Q: The starting design is a 92-residue minibinder against a peptidase C39-like domain-containing protein.

The target sequence is: MKKVMQTKTGIGGNCEGATLATLLGLNIEDIPDFWEGCDKSKPACPVEGAKYQENLNRFLEGKGLKAISLGFHEPNDDSESWVRDISIGAGIKHLVNGISPRGYMHSVIYENGKLWHDPHPEGGGVKPCQITFLHPIFKSQAS

The binder starts as: SAEFLGKLYNSVDDLIQGIVDNIIEVAKRKGYKSLLIYRVAIEYKGDPGDISYEIFIKFSKEDLTEDDSSVEYDDAFLKYASYKKITEVVKF

Predicted complex (target, then binder):
């Protein structure tokens, strides 16, 4: 599995695109801009978040995939331990989101309770607050 | 089928239950007595028929009640999405 690095840093960057390219065996050029149609000056706005998520969901659906997310209210020491222990039990590589050392939300890949890939050139991982598992679209549930 | 915990799942409901069962086992090993678990099905209006699932947990080493539920979606979000939330307190 080839580790794909992001090509845009900061808020409005493509770290999540890089993690998806890594998990799906794609190049970063194969990942659309999930910020398309979003106002990047309002990254915490629920409307802009919904637009981002719609772009992301459309991409995943085109790959025959969906996401299930497990969220925590805020990152803390208990969240790190929970994400580690849940990740150990999952038995797959999966997404983790959280606050980076740079102070904004960032996407990485965990495996077996450990950071496996950080697409940011400086690294540093995240203080985790969300786990996402990808799964194939279930035919009986899609109707 | 989807793989989780070395098992294969053939529906989203069964997969979510498998994820929740793992969370419960982690909680038992950590010495917790209960969890508050939210299962949320979200439908974005720009992509009708495509259901996103989110699971939220709140944990304490003291007993939790349904009054400790805290996840709310504001009116701005609800203009662009609808949701159904199922809240569960699990004691063990």
């Amino acid at each position: 599995m080839k580790k794909v690095m992001q090509t845009k840093t900061g808020i409005g960057g493509n770290c999540e695109g890089a993690t998806l390219a890594t998990l799906l065996g794609l190049n970063i050029e194969d990942i659309p801009d999930f910020w398309e149609g979003c106002d990047k000056s309002k990254p915490a706005c629920p409307v802009e978040g919904a637009k981002y998520q719609e772009n992301l969901n459309r991409f995943l659906e085109g790959k025959g995939l969906k996401a299930i997310s497990l969220g925590f209210h805020e990152p803390n020491d208990d969240s790190e331990s929970w994400v580690r222990d849940i990740s150990i039990g999952a038995g797959i590589k999966h997404l983790v989101n959280g606050i980076s050392p740079r102070g904004y939300m960032h996407s990485v890949i965990y495996e077996n309770g450990k950071l496996w890939h950080d697409p940011h050139p400086e690294g540093g991982g995240v203080k985790p607050c969300q786990i996402t598992f990808l799964h194939p679209i279930f035919k009986s549930q899609a109707s | 089928s989807a793989e989780f915990l070395g098992k294969l799942y053939n529906s989203v409901d069964d997969l979510i239950q498998g994820i929740v069962d793992n969370i419960i086992e982690v909680a038992k090993r950590k010495g917790y007595k209960s969890l508050l678990i939210y299962r949320v099905a979200i439908e974005y209006k720009g992509d009708p028929g495509d259901i996103s699932y989110e699971i939220f947990i709140k944990f304490s080493k003291e007993d939790l009640t349904e009054d400790d539920s805290s996840v709310e979606y504001d009116d701005a979000f609800l203009k662009y999405a609808s949701y159904k939330k199922i809240t569960e307190v699990v004691k063990f």

How does it sit on the target?

A: Its fourth strand pairs with a target strand, making backbone hydrogen bonds to Ser69 and Gly71. Its first helix lays Leu15, Ile19 and Ile23 across a hydrophobic patch that includes target Ile68, Leu70, Ile86 and Phe133, and several binder side chains gather around target Trp82. All structures and binding effects here are computed from models, not measured.

Q: With that as the working design, what happens with Ile57 to Lys in the binder's fourth strand and Ala76 to Leu in its second helix?

A: Predicted binding is about the same, so neither is kept. Lys57 still touches target Phe72, but trades packing on Trp82 and a backbone bond with Gly71 for a salt bridge to Asp77. Leu76 rests more fully on target Val47. The gains may offset the losses.

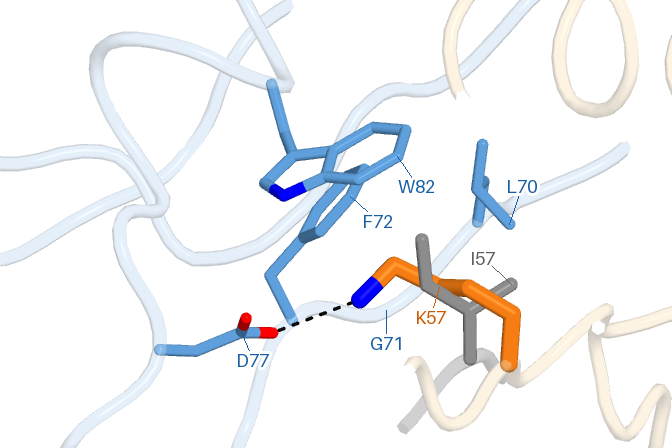
Ile57 to Lys, with the old side chain gray, the new one orange, and target residues including Phe72, Asp77 and Trp82 blue. Throughout, dashed lines are the polar contacts of just the one model drawn; the discussion ignores those that don't recur across predictions.

Q: What about Glu54 to Arg in the fourth strand, with Phe77 to Leu in the second helix?

A: Computed binding holds level, and the working design stays. Glu54 only grazes target Ser69, whereas Arg54 hydrogen-bonds to target Gln130, with no evident net benefit. Both side chains at binder position 77 merely skim the target near Pro46.

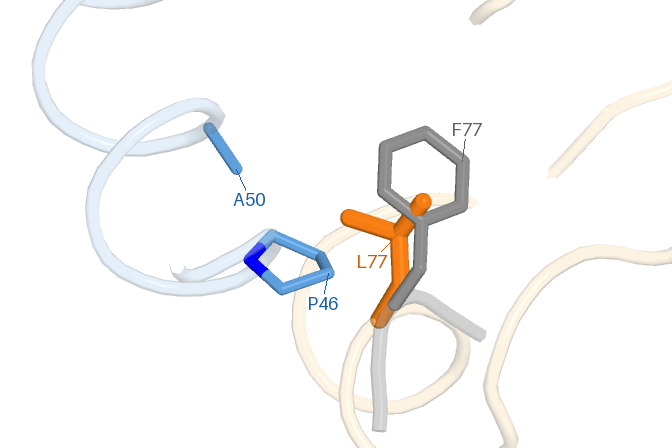
Phe77 to Leu beside target Pro46 and Ala50.

Q: And Ile55 to Arg with Phe56 to Asp, neighbours in the fourth strand?

A: The pair is expected to be neutral and is set aside. Arg55 loses isoleucine's packing on target Ile68 and Leu70 but preserves the backbone pairing. Asp56 hydrogen-bonds to target His73, where phenylalanine lay against Gly71. Binder Ile19 now reaches target Leu70, perhaps compensating.

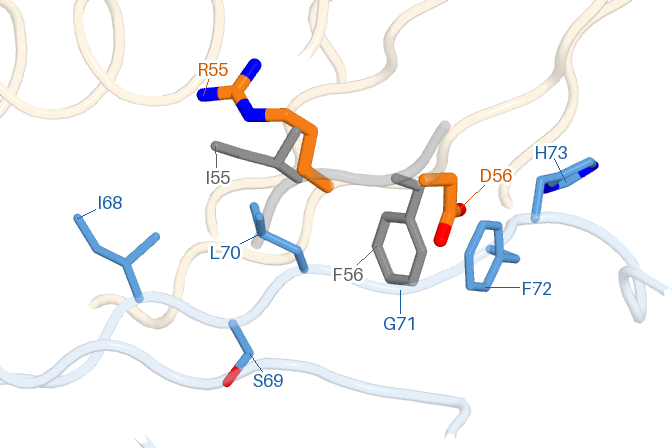
Ile55 to Arg and Phe56 to Asp along the target stretch from Ile68 to His73.

Q: How does Leu15 to Lys in the first helix fare alongside Tyr38 to Gly in the third strand?

A: Predicted binding is weaker, and the mutant is dropped. Leu15 nestles against target Ile68, His135 and Phe138, while lysine only brushes that area. Gly38 loses tyrosine's faint touch on target His73, and binder Ala2 and Phe4 lose their packing too. A charge on a hydrophobic patch is a plausible cause, but glycine may also loosen its strand.

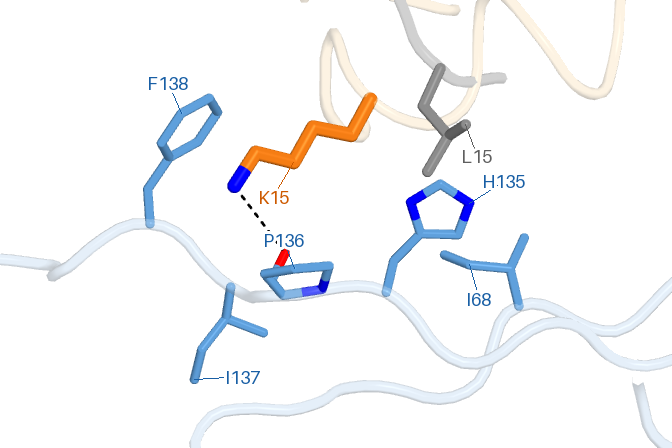
Leu15 to Lys near target Ile68, His135 and Phe138.

Q: What comes of Lys30 to Leu in the first helix, together with Ile55 to Val?

A: Computed binding hardly moves, so both revert. Leu30 leans on target Ser81 and Trp82, giving up lysine's hydrogen bond to Ser81 and salt bridge to Asp85, but also removing a positive charge near Arg84. The shorter Val55 retains the strand pairing and target Leu70 while losing Ile68.

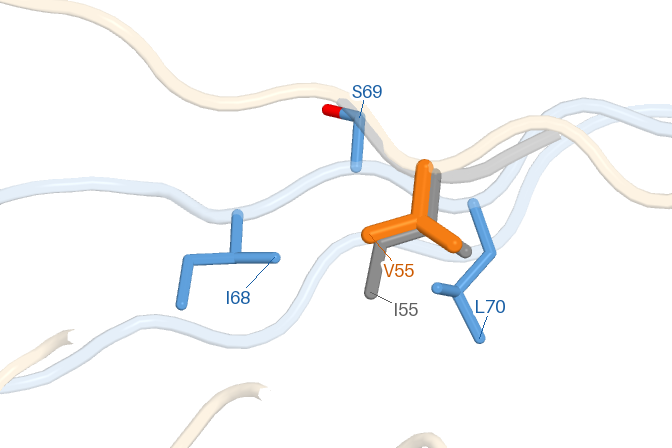
Ile55 to Val beside target Ile68, Ser69 and Leu70.

Q: What does Tyr44 to Thr, in the third strand, do alone?

A: It leaves predicted binding much as it is and is not kept. The tyrosine lies on target Ala50, Gln53 and Glu54, whereas threonine makes no lasting contact. Either that packing contributes little, or a new hydrogen bond from binder Tyr32 to target Asp78 makes up for it.

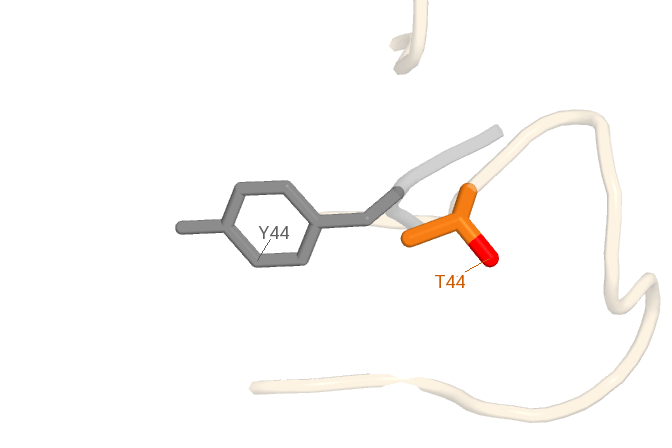
Tyr44 to Thr, with the old binder laid onto the new pose and no target residue near enough to draw.

Q: Suppose Lys30 to Leu comes with Phe77 to Met instead?

A: No real change in binding is predicted, and the working design stands. Leu30 again swaps polar bonds for packing on target Ser81 and Trp82. Flexible Met77 settles on target Pro46 and Ala50, a closer fit than phenylalanine's, without lifting the pair.

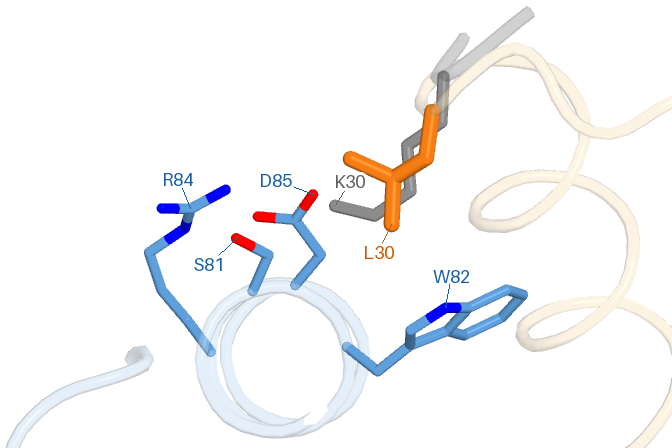
Lys30 to Leu among target Ser81, Trp82, Arg84 and Asp85.

Q: And Tyr38 to Asp by itself, in the third strand?

A: Predicted binding is stronger, and this mutant becomes the working design. Tyrosine scarcely reaches target His73, but aspartate hydrogen-bonds to it. Binder Tyr32 also gains a hydrogen bond to target Asp78, and binder Val71 meets target His73. A smaller, acidic side chain may let this region close around the histidine.

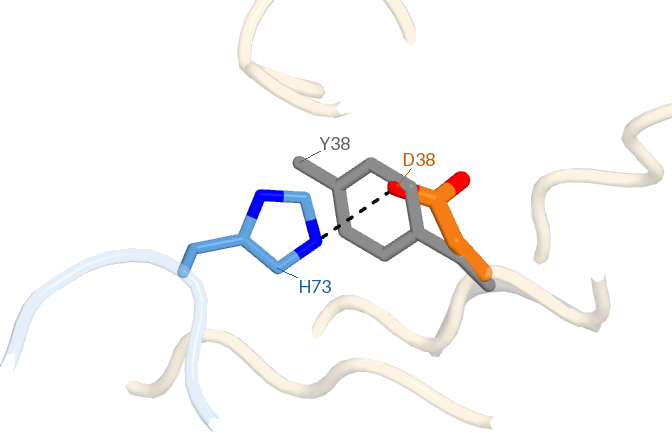
Tyr38 to Asp next to target His73.

Q: What about the loop replacements Ser1 to Gly and Ser70 to Asp?

A: Together they are expected to make little difference, and neither is adopted. Binder position 1 stays at the fringe of target Pro136 and Phe138. Asp70 keeps the backbone hydrogen bond to target His73, but its side chain rests against the histidine where serine's forms a hydrogen bond.

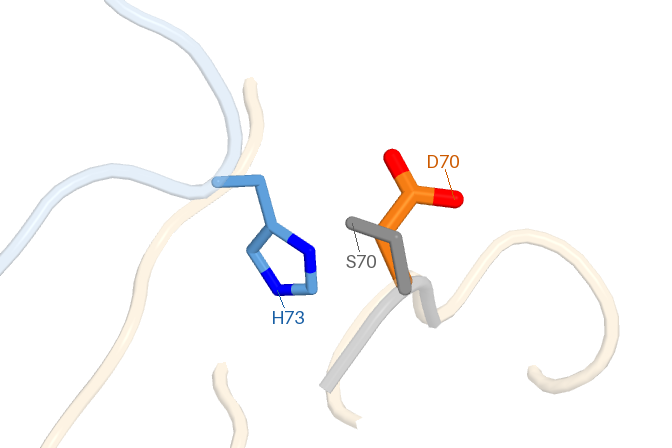
Ser70 to Asp with target His73.

Q: How about Leu5 to Val, in the loop after the first strand, with Ile57 to Leu?

A: Computed binding stays level, so the working design is unchanged. Val5 loses contact with target Gly89 but holds the backbone bond to Ala90. Leu57 preserves the strand pairing and the packing on target Phe72 and Trp82, adding Leu70. That site seems to accept either hydrophobic shape.

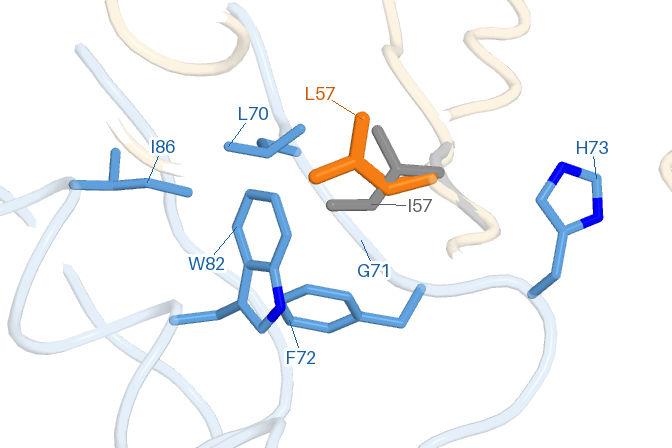
Ile57 to Leu among target Leu70, Phe72 and Trp82.

Q: What is the effect of Phe56 to His in the fourth strand?

A: It is predicted to be neutral, and phenylalanine stays. In the working design Phe56 covers target Gly71 and His73, while histidine contacts only His73. The smaller, more polar ring appears to serve equally well.

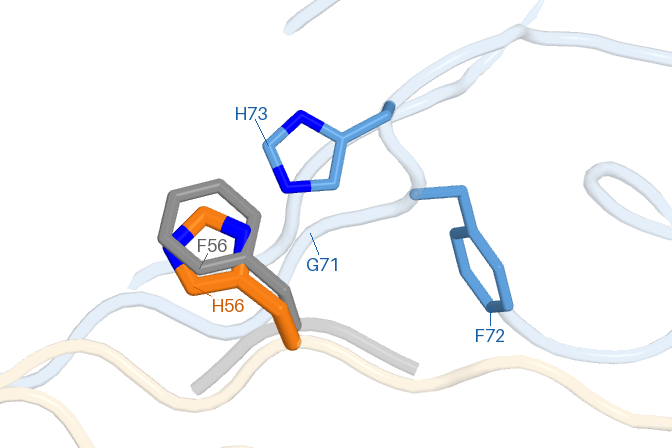
Phe56 to His beside target Gly71, Phe72 and His73.

Q: And Asn10 to Asp, in the loop before the first helix, plus Glu54 to Pro?

A: Predicted binding is similar, and the pair is left behind. Before and after, these positions only brush target Phe138 and Ser69, respectively. Hydrogen bonds from binder Ser52 to target Asn57 and binder Tyr53 to target Ser69 disappear, possibly because proline distorts the strand, yet at no apparent cost.

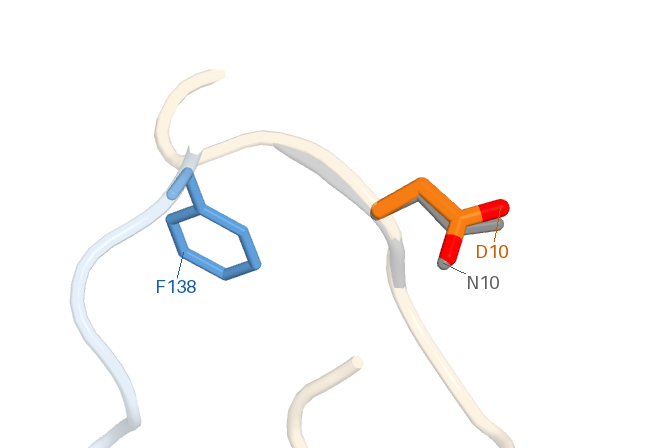
Asn10 to Asp near target Phe138.

Q: What happens with Leu5 to Gly and, in the first helix, Val26 to Asn?

A: Computed binding goes up, and both join the working design. Gly5 keeps the backbone bond to target Ala90 but loses Gly89. Asn26 stays against target Trp82 and Asp85 but loses Ile86, whose backbone also stops hydrogen-bonding with binder Asn22. These losses do not explain the gain, and neither replacement can be credited alone.

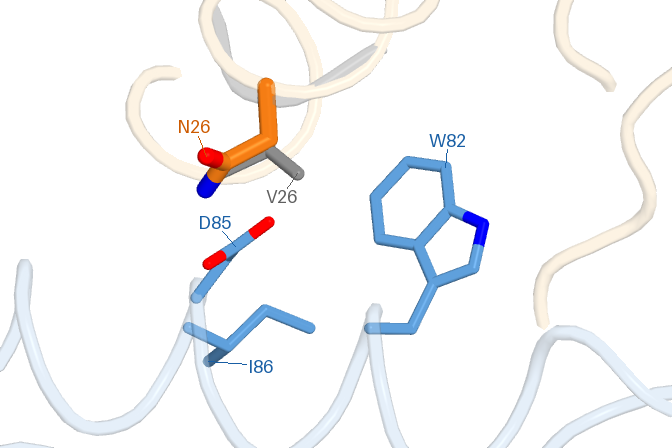
Val26 to Asn beside target Trp82, Asp85 and Ile86.

Q: How does Phe77 to Ile do in the second helix?

A: It is expected neither to help nor to hurt, and is not kept. Phe77 by now rests on target Pro46 and Ala50, and isoleucine reaches only Pro46. The exact hydrophobic shape seems unimportant here.

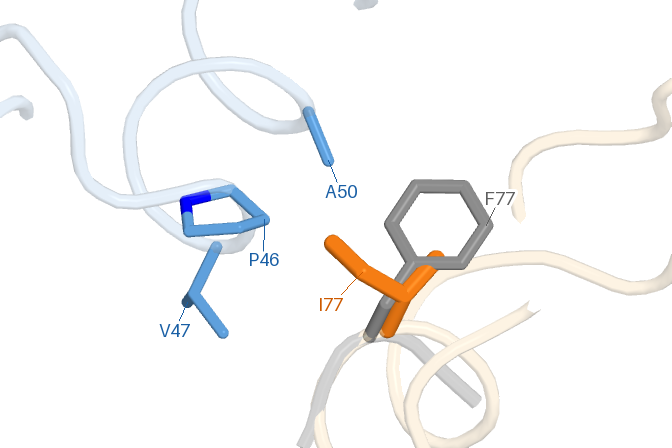
Phe77 to Ile near target Pro46, Val47 and Ala50.

Q: What about Ile55 to Gln in the fourth strand?

A: It is predicted to destabilize the complex greatly, and is rejected. Ile55 pairs with target Ser69 and Gly71 and lies against Leu70. The mutant cannot be placed reliably on the target, so its contacts are unknown. Polarity alone is an inadequate explanation, since arginine is tolerated here alongside Asp56, though in an earlier working design.

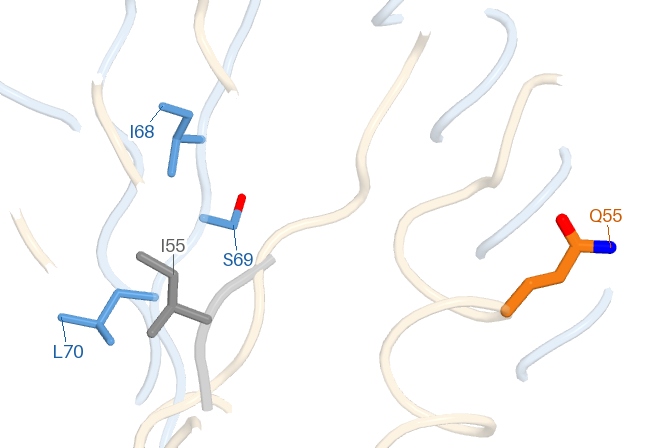
Ile55 to Gln, laid onto the earlier design's pose, with target Ile68, Ser69 and Leu70.

Q: And Glu3 to Lys in the first strand, with Asp38 to Glu?

A: Computed binding is essentially unchanged, so neither carries forward. Binder position 3 touches target Ile92 with either charge. Glu38 loses aspartate's hydrogen bond to target His73, and binder Leu36 leaves that histidine too. This suggests the hydrogen bond is not the whole reason for Asp38's advantage over tyrosine.

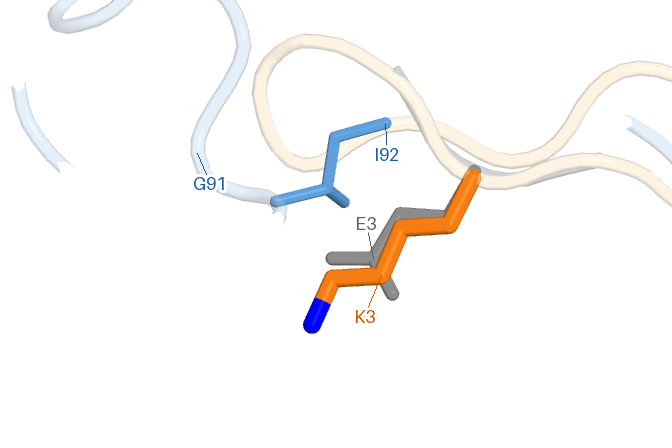
Glu3 to Lys beside target Gly91 and Ile92.

Q: What of Glu3 to Leu, with Lys45 to Arg in the loop after the third strand?

A: The predicted effect is negligible, and the working design stays. Leu3 meets target Ile92 as glutamate does, with no visible reward for being hydrophobic. Arg45, like lysine, hardly reaches target Glu54.

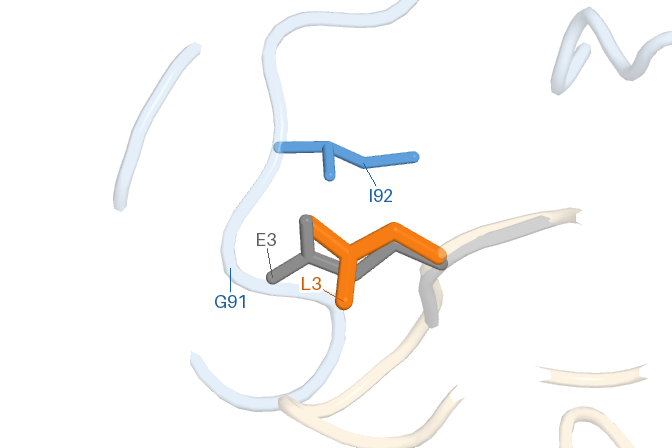
Glu3 to Leu with target Gly91 and Ile92.

Q: How do Ile51 to Lys and Ile57 to Met fare, both in the fourth strand?

A: Predicted binding remains level, and both isoleucines stay. Binder position 51 bonds to target Lys66 through its backbone, which lysine does equally well. Met57 keeps the strand pairing and spreads beyond target Phe72 and Trp82 to Leu70 and Ile86, but the broader packing brings the pair no advantage.

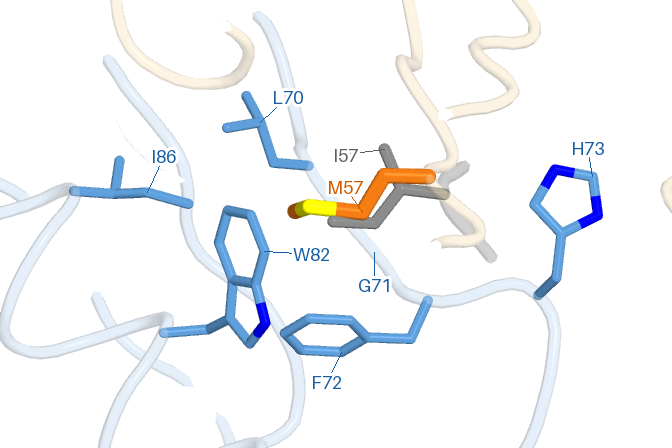
Ile57 to Met among target Leu70, Phe72, Trp82 and Ile86.

Q: And Asp50 to Asn, in the loop before the fourth strand, with Phe59 to Tyr in that strand?

A: The pair is predicted to stabilize the complex, and both are kept. Asn50 gives up a salt bridge to target Lys66, but escapes the like charge of Glu61 and hydrogen-bonds to Asn57 and the backbone of Glu54. Tyr59 stays on target Asp78 and Trp82, loses Phe72, and hydrogen-bonds to Asn76.

Nearby, binder Asp47 shifts from target Glu61 toward Glu54 and Arg58, while binder Gly46 loses its bond to target Glu54. Reduced repulsion and the new hydrogen bonds may both contribute, but their shares cannot be separated.

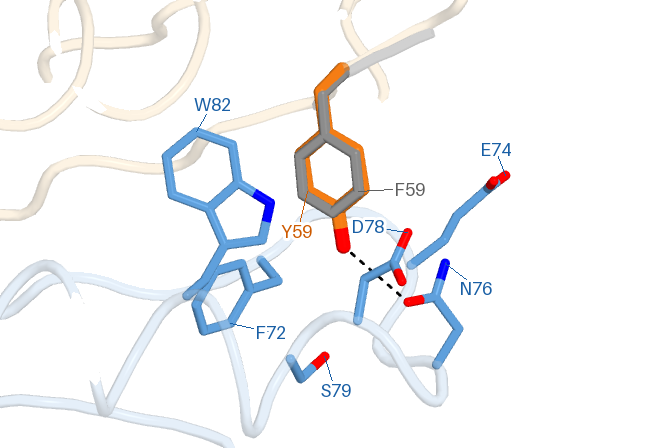
Phe59 to Tyr among target Phe72, Asn76, Asp78 and Trp82.

Q: Which design is best overall?

A: The one combining Leu5 to Gly, Val26 to Asn, Tyr38 to Asp, Asp50 to Asn and Phe59 to Tyr. Its predicted binding is far stronger than the starting design's, and its interface is modelled with confidence.

Its sequence is: SAEFGGKLYNSVDDLIQGIVDNIIENAKRKGYKSLLIDRVAIEYKGDPGNISYEIFIKYSKEDLTEDDSSVEYDDAFLKYASYKKITEVVKF

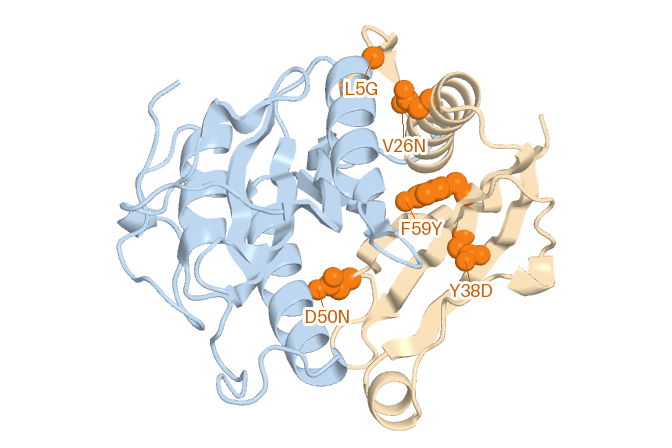
The whole final complex, with the target pale blue, the binder pale orange, and side chains that differ from the start as orange spheres.

Q: So what does this target want from a binder?

A: The predictions favor a strand whose backbone pairs with target Ser69, Gly71 and His73, here through binder Tyr53, Ile55 and Ile57. Beside it belongs a hydrophobic helix face, with binder Leu15, Ile19 and Ile23 covering target Ile68, Leu70, Ile86 and Phe133. Binder positions 23, 26, 27, 30, 32, 57 and 59 surround target Trp82.

Around that core, they favor polar partners: an acidic residue at binder position 38 near target His73, and Asn50 together with Tyr59, reaching target Asn57 and Asn76. Binder Gly5 with Asn26 is also favored, for unclear reasons. Binder positions 57 and 77 accept several hydrophobic shapes, and positions 3, 44 and 56 are tolerant, so added contacts alone are a poor guide.

The predictions argue most strongly against glutamine at binder position 55, where isoleucine or valine preserves the packing on target Leu70. They also argue against combining lysine at binder position 15 with glycine at 38.